The target is the ATP synthase epsilon chain from Candidatus Pelagibacterales: MADNIHLEIVTPKQVAYSKSVDSVVVSGIEGDMEIFKDHISLITFLKPGKIIAKSGNDSDTFFSTGGTVEFSNNKLSILLDNFFDSTAFQSEELQKLKQNAEKKLNNKEISDEEVYLNNQIIEQINNLKS

The starting design is a 69-residue minibinder: GLSPEALATLESVIEAMARAALEEEAGVSEEIRDRFFDIAIRILRRLGVDITREELREAVREEYERERQ

Co-folded model of the target and the binder:
Amino acid sequence: MADNIHLEIVTPKQVAYSKSVDSVVVSGIEGDMEIFKDHISLITFLKPGKIIAKSGNDSDTFFSTGGTVEFSNNKLSILLDNFFDSTAFQSEELQKLKQNAEKKLNNKEISDEEVYLNNQIIEQINNLKS
Amino acid sequence: GLSPEALATLESVIEAMARAALEEEAGVSEEIRDRFFDIAIRILRRLGVDITREELREAVREEYERERQ
């Protein structure tokens, strides 16, 4: 039990998660990565996807559309704009997020970066149902 | 100028806070917003951006007003 990290997930509206865990899998912009105790210091960014907090034989799975990850001194801080735990994967709120992304894709004035982001949001929300 | 990492973080934080403000007609708890700001400012300082809470709050307000239009 001494070999863990402290995970804190915060949005502008809530502290969504604050626990000691064994490791965390994040969907970083360069690919999925798993952060363990004594990982080197890092700051990275999330793409739309899952965050998985692992502790013993259990795991907690969350979804976000993006955010910032900061790790140092065995403390992992994740800033998110949207947070969904597994009970919310079928929620109307998540479906509205998907619908908003689809609506934005119909707007011909959006940037290439916004097109990429909204397609990723849709794809990853669809993957939560599989 | 700002590194790409610092600029991306600053934009992400400002957009997240502005979107939360647009979705909250009754307002958002100051304690939770302060927690988010504190972590964001720490991250930005590690990326070489020395920004005050008031400067960040002003940037969020400007983005909020832009998005309302």
């Amino acid at each position: 039990m001494a070999d863990n990290i402290h995970l804190e997930i915060v949005t502008p509206k809530q502290v969504a998660y604050s626990k000691s865990v064994d490791s965390v899998v994040v969907s970083g912009i360069e690919g999925d990565m798993e952060i363990f105790k004594d990982h080197i210091s890092l700051i990275t960014f999330l793409k739309p996807g899952k965050i998985i907090a692992k502790s013993g034989n259990d795991s907690d799975t969350f979804f976000s559309t993006g955010g910032t990850v900061e790790f140092s001194n065995n403390k992992l801080s994740i800033l998110l704009d949207n947070f969904f735990d597994s009970t919310a994967f079928q929620s109307e709120e998540l479906q509205k997020l998907k619908q908003n992304a689809e609506k934005k894709l119909n707007n011909k004035e959006i940037s290439d970066e916004e097109v990429y982001l909204n397609n990723q949001i849709i794809e990853q929300i669809n993957n939560l149902k599989s | 100028g700002l590194s790409p990492e610092a600029l991306a973080t600053l934009e992400s934080v400002i957009e997240a806070m502005a979107r939360a403000a647009l979705e909250e007609e009754a307002g958002v708890s100051e304690e939770i917003r302060d927690r988010f700001f504190d972590i964001a400012i720490r991250i930005l300082r590690r990326l070489g951006v020395d920004i005050t809470r008031e400067e960040l709050r002003e940037a969020v307000r400007e983005e909020y007003e832009r998005e309302r239009q």

The site is mostly a face of beta strands, where the target's nonpolar V10, I43, F45 and L79 lie among E8, T68 and E70, with loops supplying P12, K13 and D81. Binder helix 1 meets target F45, D81 and the P12–K13 loop, while helix 2 runs from that loop across the strands to target I43. All structures and binding outcomes here are computed, and none comes from an assay. Each mutant is compared with the reference, the best design so far, initially the starting sequence.

In the mutant with R to K at position 42, predicted recognition of the target is intact. On helix 2, R42 forms a salt bridge with target E70 and a hydrogen bond to target S77. Lysine keeps the bridge and rests against E70, so the lost hydrogen bond appears dispensable. A tie leaves the reference unchanged.

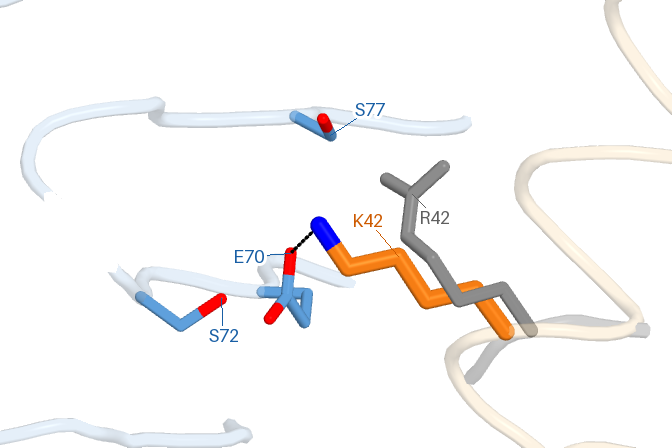
R to K at position 42, with the old side chain gray, the new one orange, and target E70, S72 and S77 blue. Each close-up shows one of several predicted models, with close polar atoms joined by dashes; the text counts only contacts that most of the models share.

If the binder undergoes E to K at position 23, the complex is expected to form as readily. This charge reversal on helix 1 removes a salt bridge to target K13, which the new lysine only grazes. Binder A20 also loses contact with K13, while binder R19 settles against target D81. The bridge seems to contribute little, and the reference keeps E23.

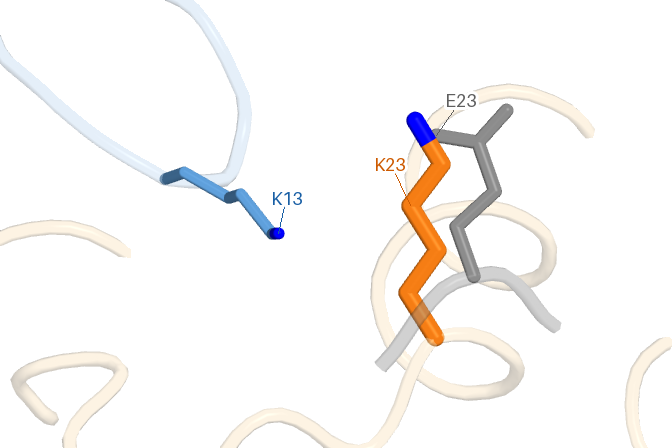
E to K at position 23, beside target K13.

Upon mutation of F to L at position 36, the complex is predicted to form far less readily. From helix 2, F36 lies against target V10, T11, P12 and L79. The mutant cannot be placed reliably on the target, so its contacts are unknown, but leucine is probably too small to cover the surface that the ring spans. F36 stays.

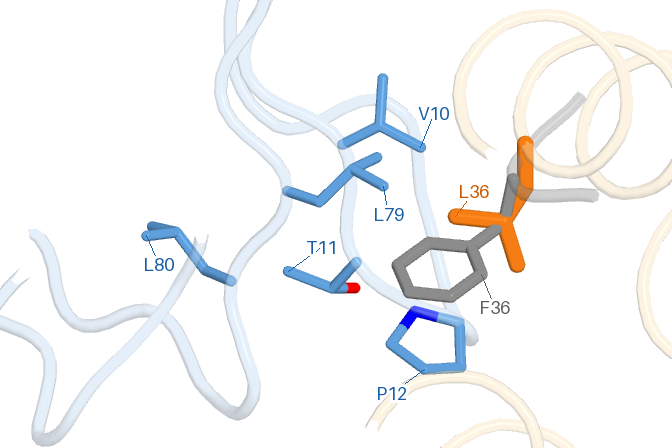
F to L at position 36, with target V10, T11, P12 and L79.

With S to A at position 12, modelled recognition is about the same. Neither side chain makes a lasting contact with the target from this helix 1 position, and the mutation is not carried forward.

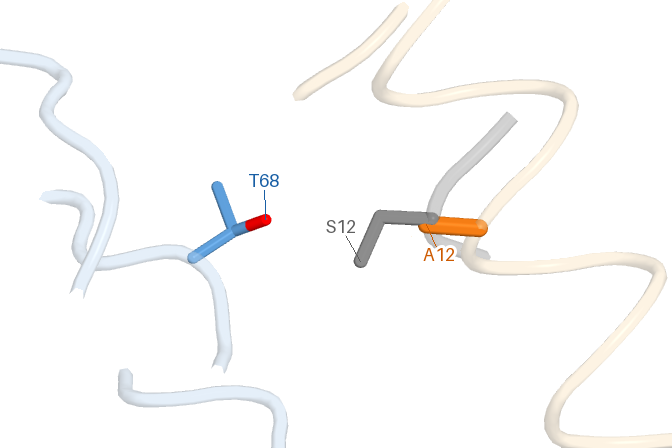
S to A at position 12, with target T68.

If the binder takes A to R at position 16, the complex is expected to form much less readily. A16, on helix 1, sits against target D81. Although arginine could in principle pair with that acid, the mutant has no dependable bound structure. A likely reading is that a space suited to a methyl group cannot take a long side chain. The reference keeps A16.

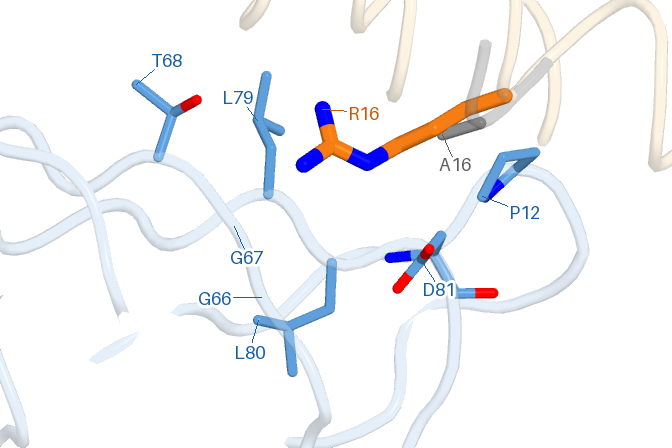
A to R at position 16, with target P12, T68, L79 and D81.

After mutation of F to Y at position 36, the predicted complex forms as readily. Tyrosine keeps the contacts with target V10, T11, P12 and L79. Set beside the leucine result, this suggests that the broad aromatic ring is what matters, with the hydroxyl tolerated but bringing no gain. The reference is unchanged.

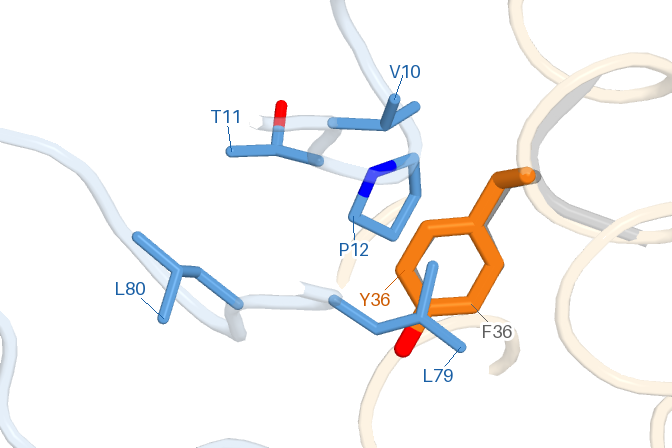
F to Y at position 36, with target V10, T11, P12 and L79.

In the mutant with R to V at position 19, computed recognition is preserved. The salt bridge from helix 1 to target D81 disappears, and valine makes no persistent contact in its place. Charge pairs open to water often yield little net energy, which may be the case here. The reference retains R19.

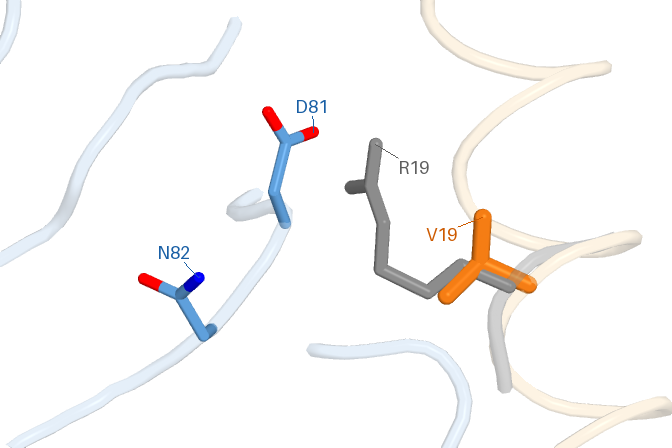
R to V at position 19, with target D81 and N82.

If the binder undergoes I to L at position 43, the complex is predicted to form less readily. Binder I43, on helix 2, nestles against target I43, T68, E70 and L79. Leucine keeps the others but loses L79. Since these side chains are equal in size and differ in branching, shape appears to matter beyond hydrophobicity alone. The mutation is dropped.

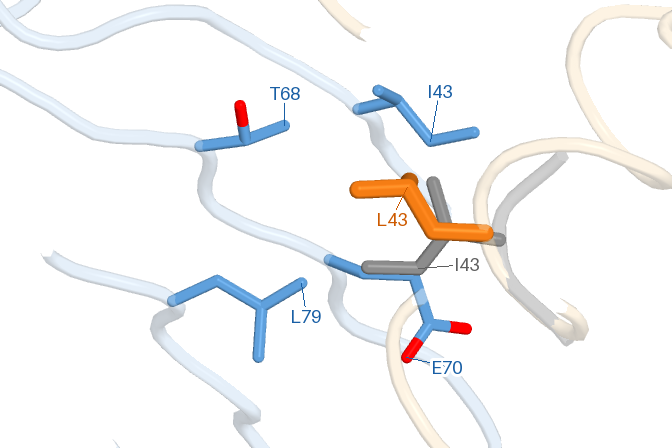
I to L at binder position 43, with target I43, T68, E70 and L79.

Upon mutation of I to Q at position 39, the modelled complex forms less readily. I39, on helix 2, covers target V10 and L79. Glutamine still meets L79 but exchanges the V10 contact for a hydrogen bond to target E8, and binder V28 picks up target K13. These additions apparently do not repay the cost of putting a polar amide over a nonpolar patch, and I39 stays.

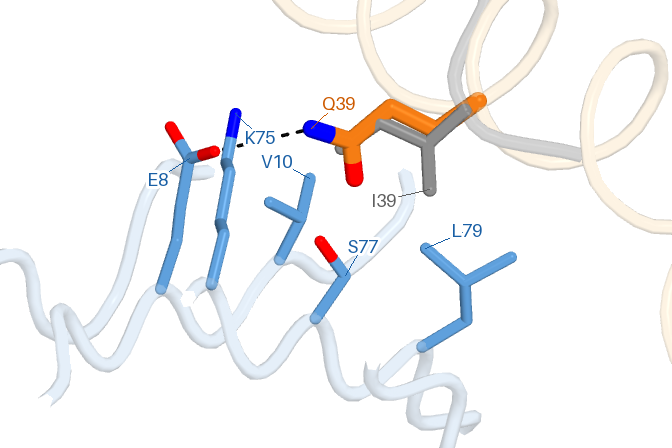
I to Q at position 39, with target E8, V10 and L79.

With R to H at position 46, recognition is predicted to hold. R46, on helix 2, lies against target I43 and E70, forms a salt bridge with the latter and hydrogen-bonds to target S72. Histidine only brushes I43 and E70. The contacts do not explain why so much can be lost at no evident cost. The reference keeps R46.

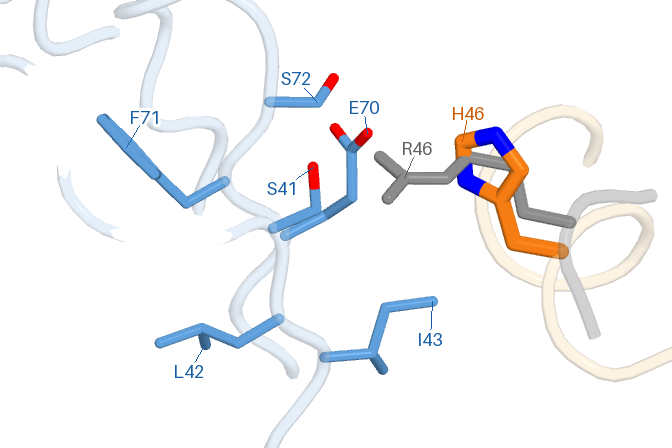
R to H at position 46, with target I43, E70 and S72.

If the binder takes I to T at position 32, the complex is expected to form as readily. Threonine preserves this helix 2 residue's contacts with target K13 and Q14, and binder V28 also comes against K13. Those polar neighbours may explain why a smaller, more polar side chain is accepted. The reference does not change.

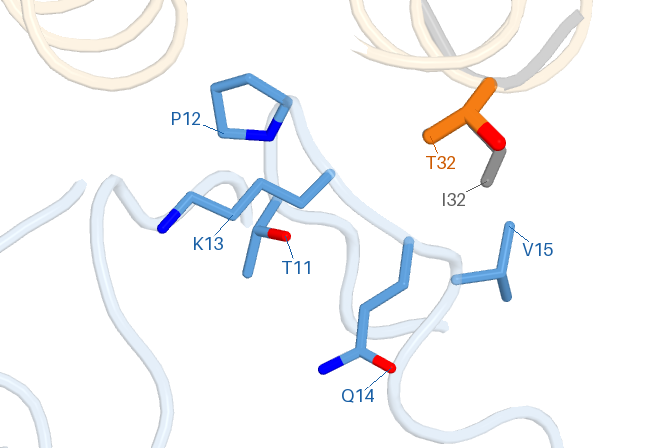
I to T at position 32, with target P12, K13 and Q14.

On mutation of I to W at position 39, the complex is predicted to form far less readily. No trustworthy bound arrangement emerges. The indole is plausibly too bulky for the place isoleucine occupies over target V10 and L79. Together with the glutamine result, this points to a need for a nonpolar side chain of moderate size, and I39 is retained.

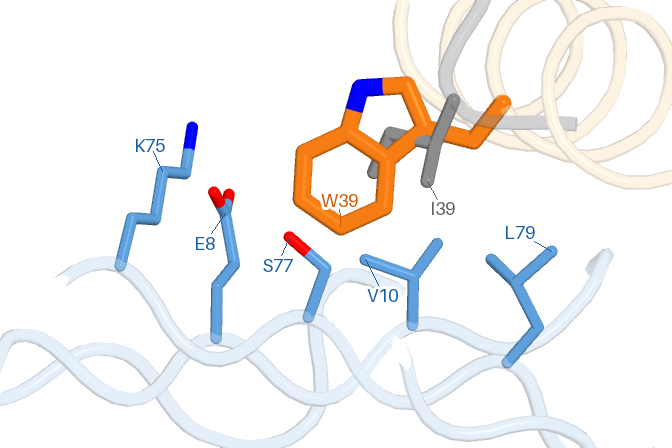
I to W at position 39, with target E8, V10, S77 and L79.

In the mutant with R to T at position 46, predicted recognition is intact. Threonine keeps contact with target I43 but gives up arginine's links to target E70 and S72. As with histidine, those polar interactions look optional. The mutation is not adopted.

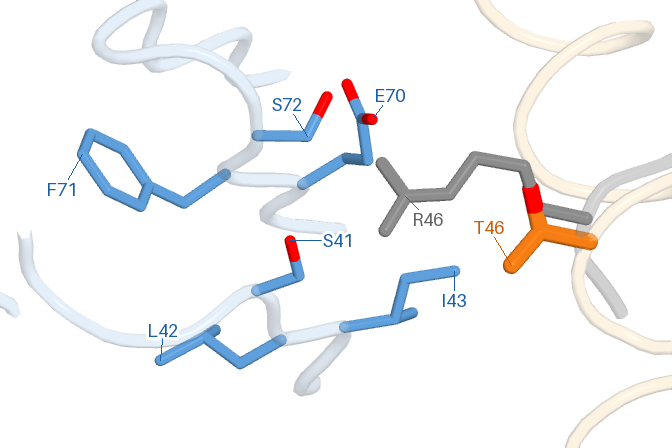
R to T at position 46, with target I43, E70 and S72.

If the binder undergoes I to Y at position 43, the complex is expected to form far less readily. The mutant's position on the target is uncertain, so no new contacts can be assigned. A large rigid ring probably cannot reproduce isoleucine's fit among target I43, T68, E70 and L79, where even leucine falls short. The reference keeps isoleucine.

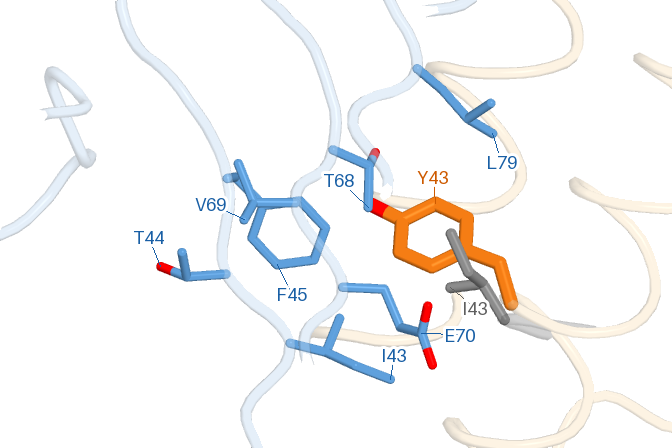
I to Y at binder position 43, overlaid on the reference pose, with target I43, T68, E70 and L79.

Upon mutation of A to R at position 8, the complex is predicted to form more readily. From helix 1, alanine scarcely reaches target F45, whereas arginine lies against it. Its long aliphatic stem and flat cationic tip both suit an aromatic ring, so better coverage of F45 is the likely source of the gain. This mutant becomes the reference.

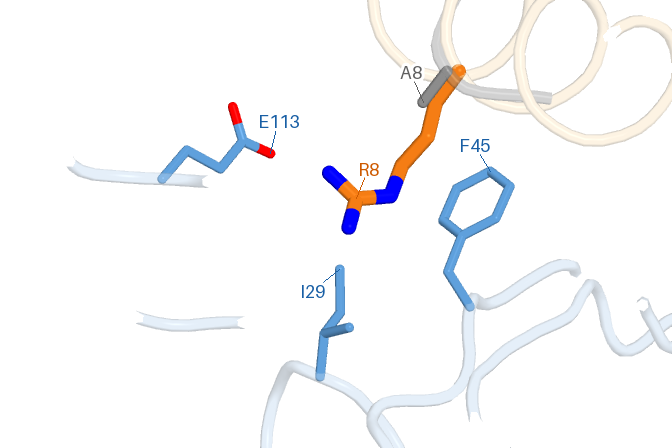
A to R at binder position 8, with target I29, F45 and E113.

With I to V at position 43, predicted recognition is poorer than in the R8-bearing reference. Valine keeps target I43 and E70 but no longer reaches target T68 or L79. Binder T9 also loses target F45, while binder R46 gains a hydrogen bond to target S72, a link that comes and goes between models. Valine branches like isoleucine but seems too short, and it is discarded.

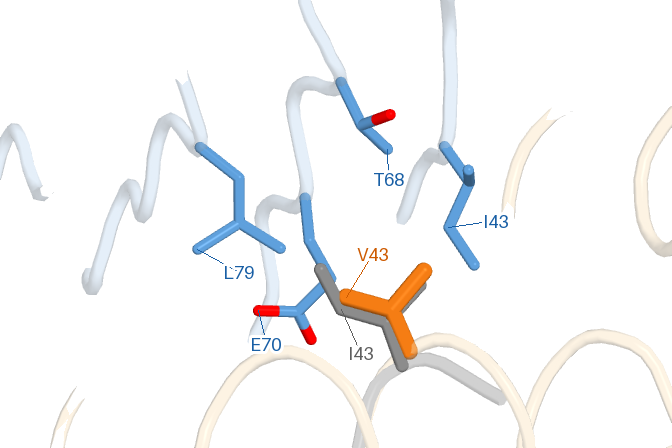
I to V at binder position 43, with target I43, T68, E70 and L79.

If the binder takes T to V at position 9, the complex is expected to form far more readily. Both residues contact target F45 from helix 1, but valine swaps a hydroxyl for a methyl, presumably giving the ring a fully nonpolar partner of nearly the same shape. Elsewhere, binder R46 gains the hydrogen bond to target S72, and binder A16 and R19 lose their contacts with target D81. This mutant becomes the reference.

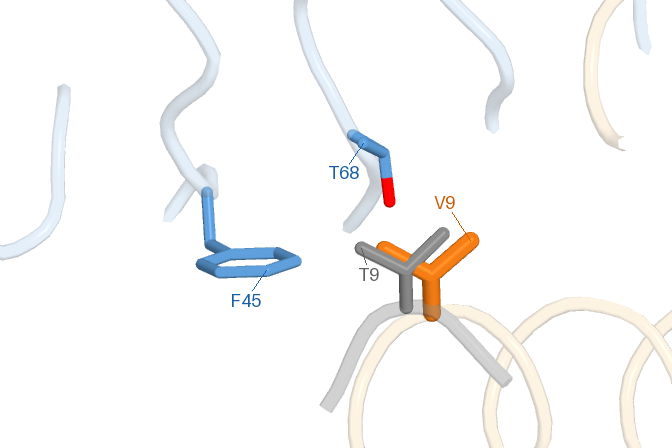
T to V at position 9, with target F45 and T68.

The best design overall combines A to R at position 8 with T to V at position 9: GLSPEALRVLESVIEAMARAALEEEAGVSEEIRDRFFDIAIRILRRLGVDITREELREAVREEYERERQ

It is predicted to bind far better than the starting design, and its interface is modelled with confidence. Binder E5, R8 and V9 gather on target F45, while helix 2 keeps its hold across the strands.

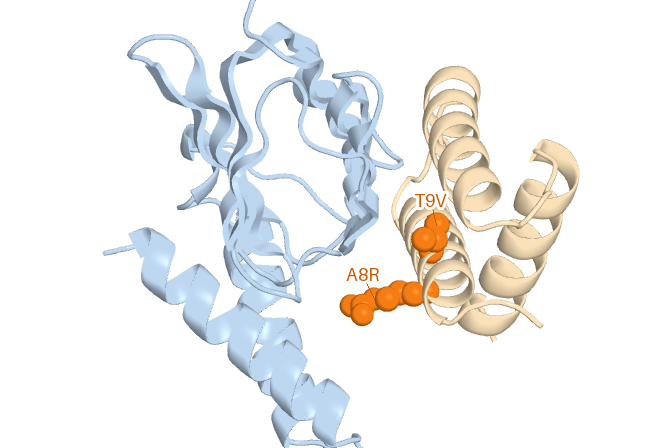
The whole final complex, with the target pale blue, the binder pale orange, and the mutated R8 and V9 side chains as orange spheres.

For this target, the predictions favor a closely fitted nonpolar core on binder helix 2. That means an aromatic F or Y at position 36 against target V10, T11, P12 and L79, and isoleucine at positions 39 and 43, both reaching target L79. On helix 1 they favor covering target F45, with arginine at position 8 and valine at position 9. Binder positions 12, 19, 23, 32, 42 and 46 accept the mutations tried, one at a time, so the salt bridges tested appear secondary to packing. The predictions argue against shrinking position 36 to leucine, putting a polar or bulky residue at 39, altering the side-chain shape at 43, or introducing a long arginine at 16.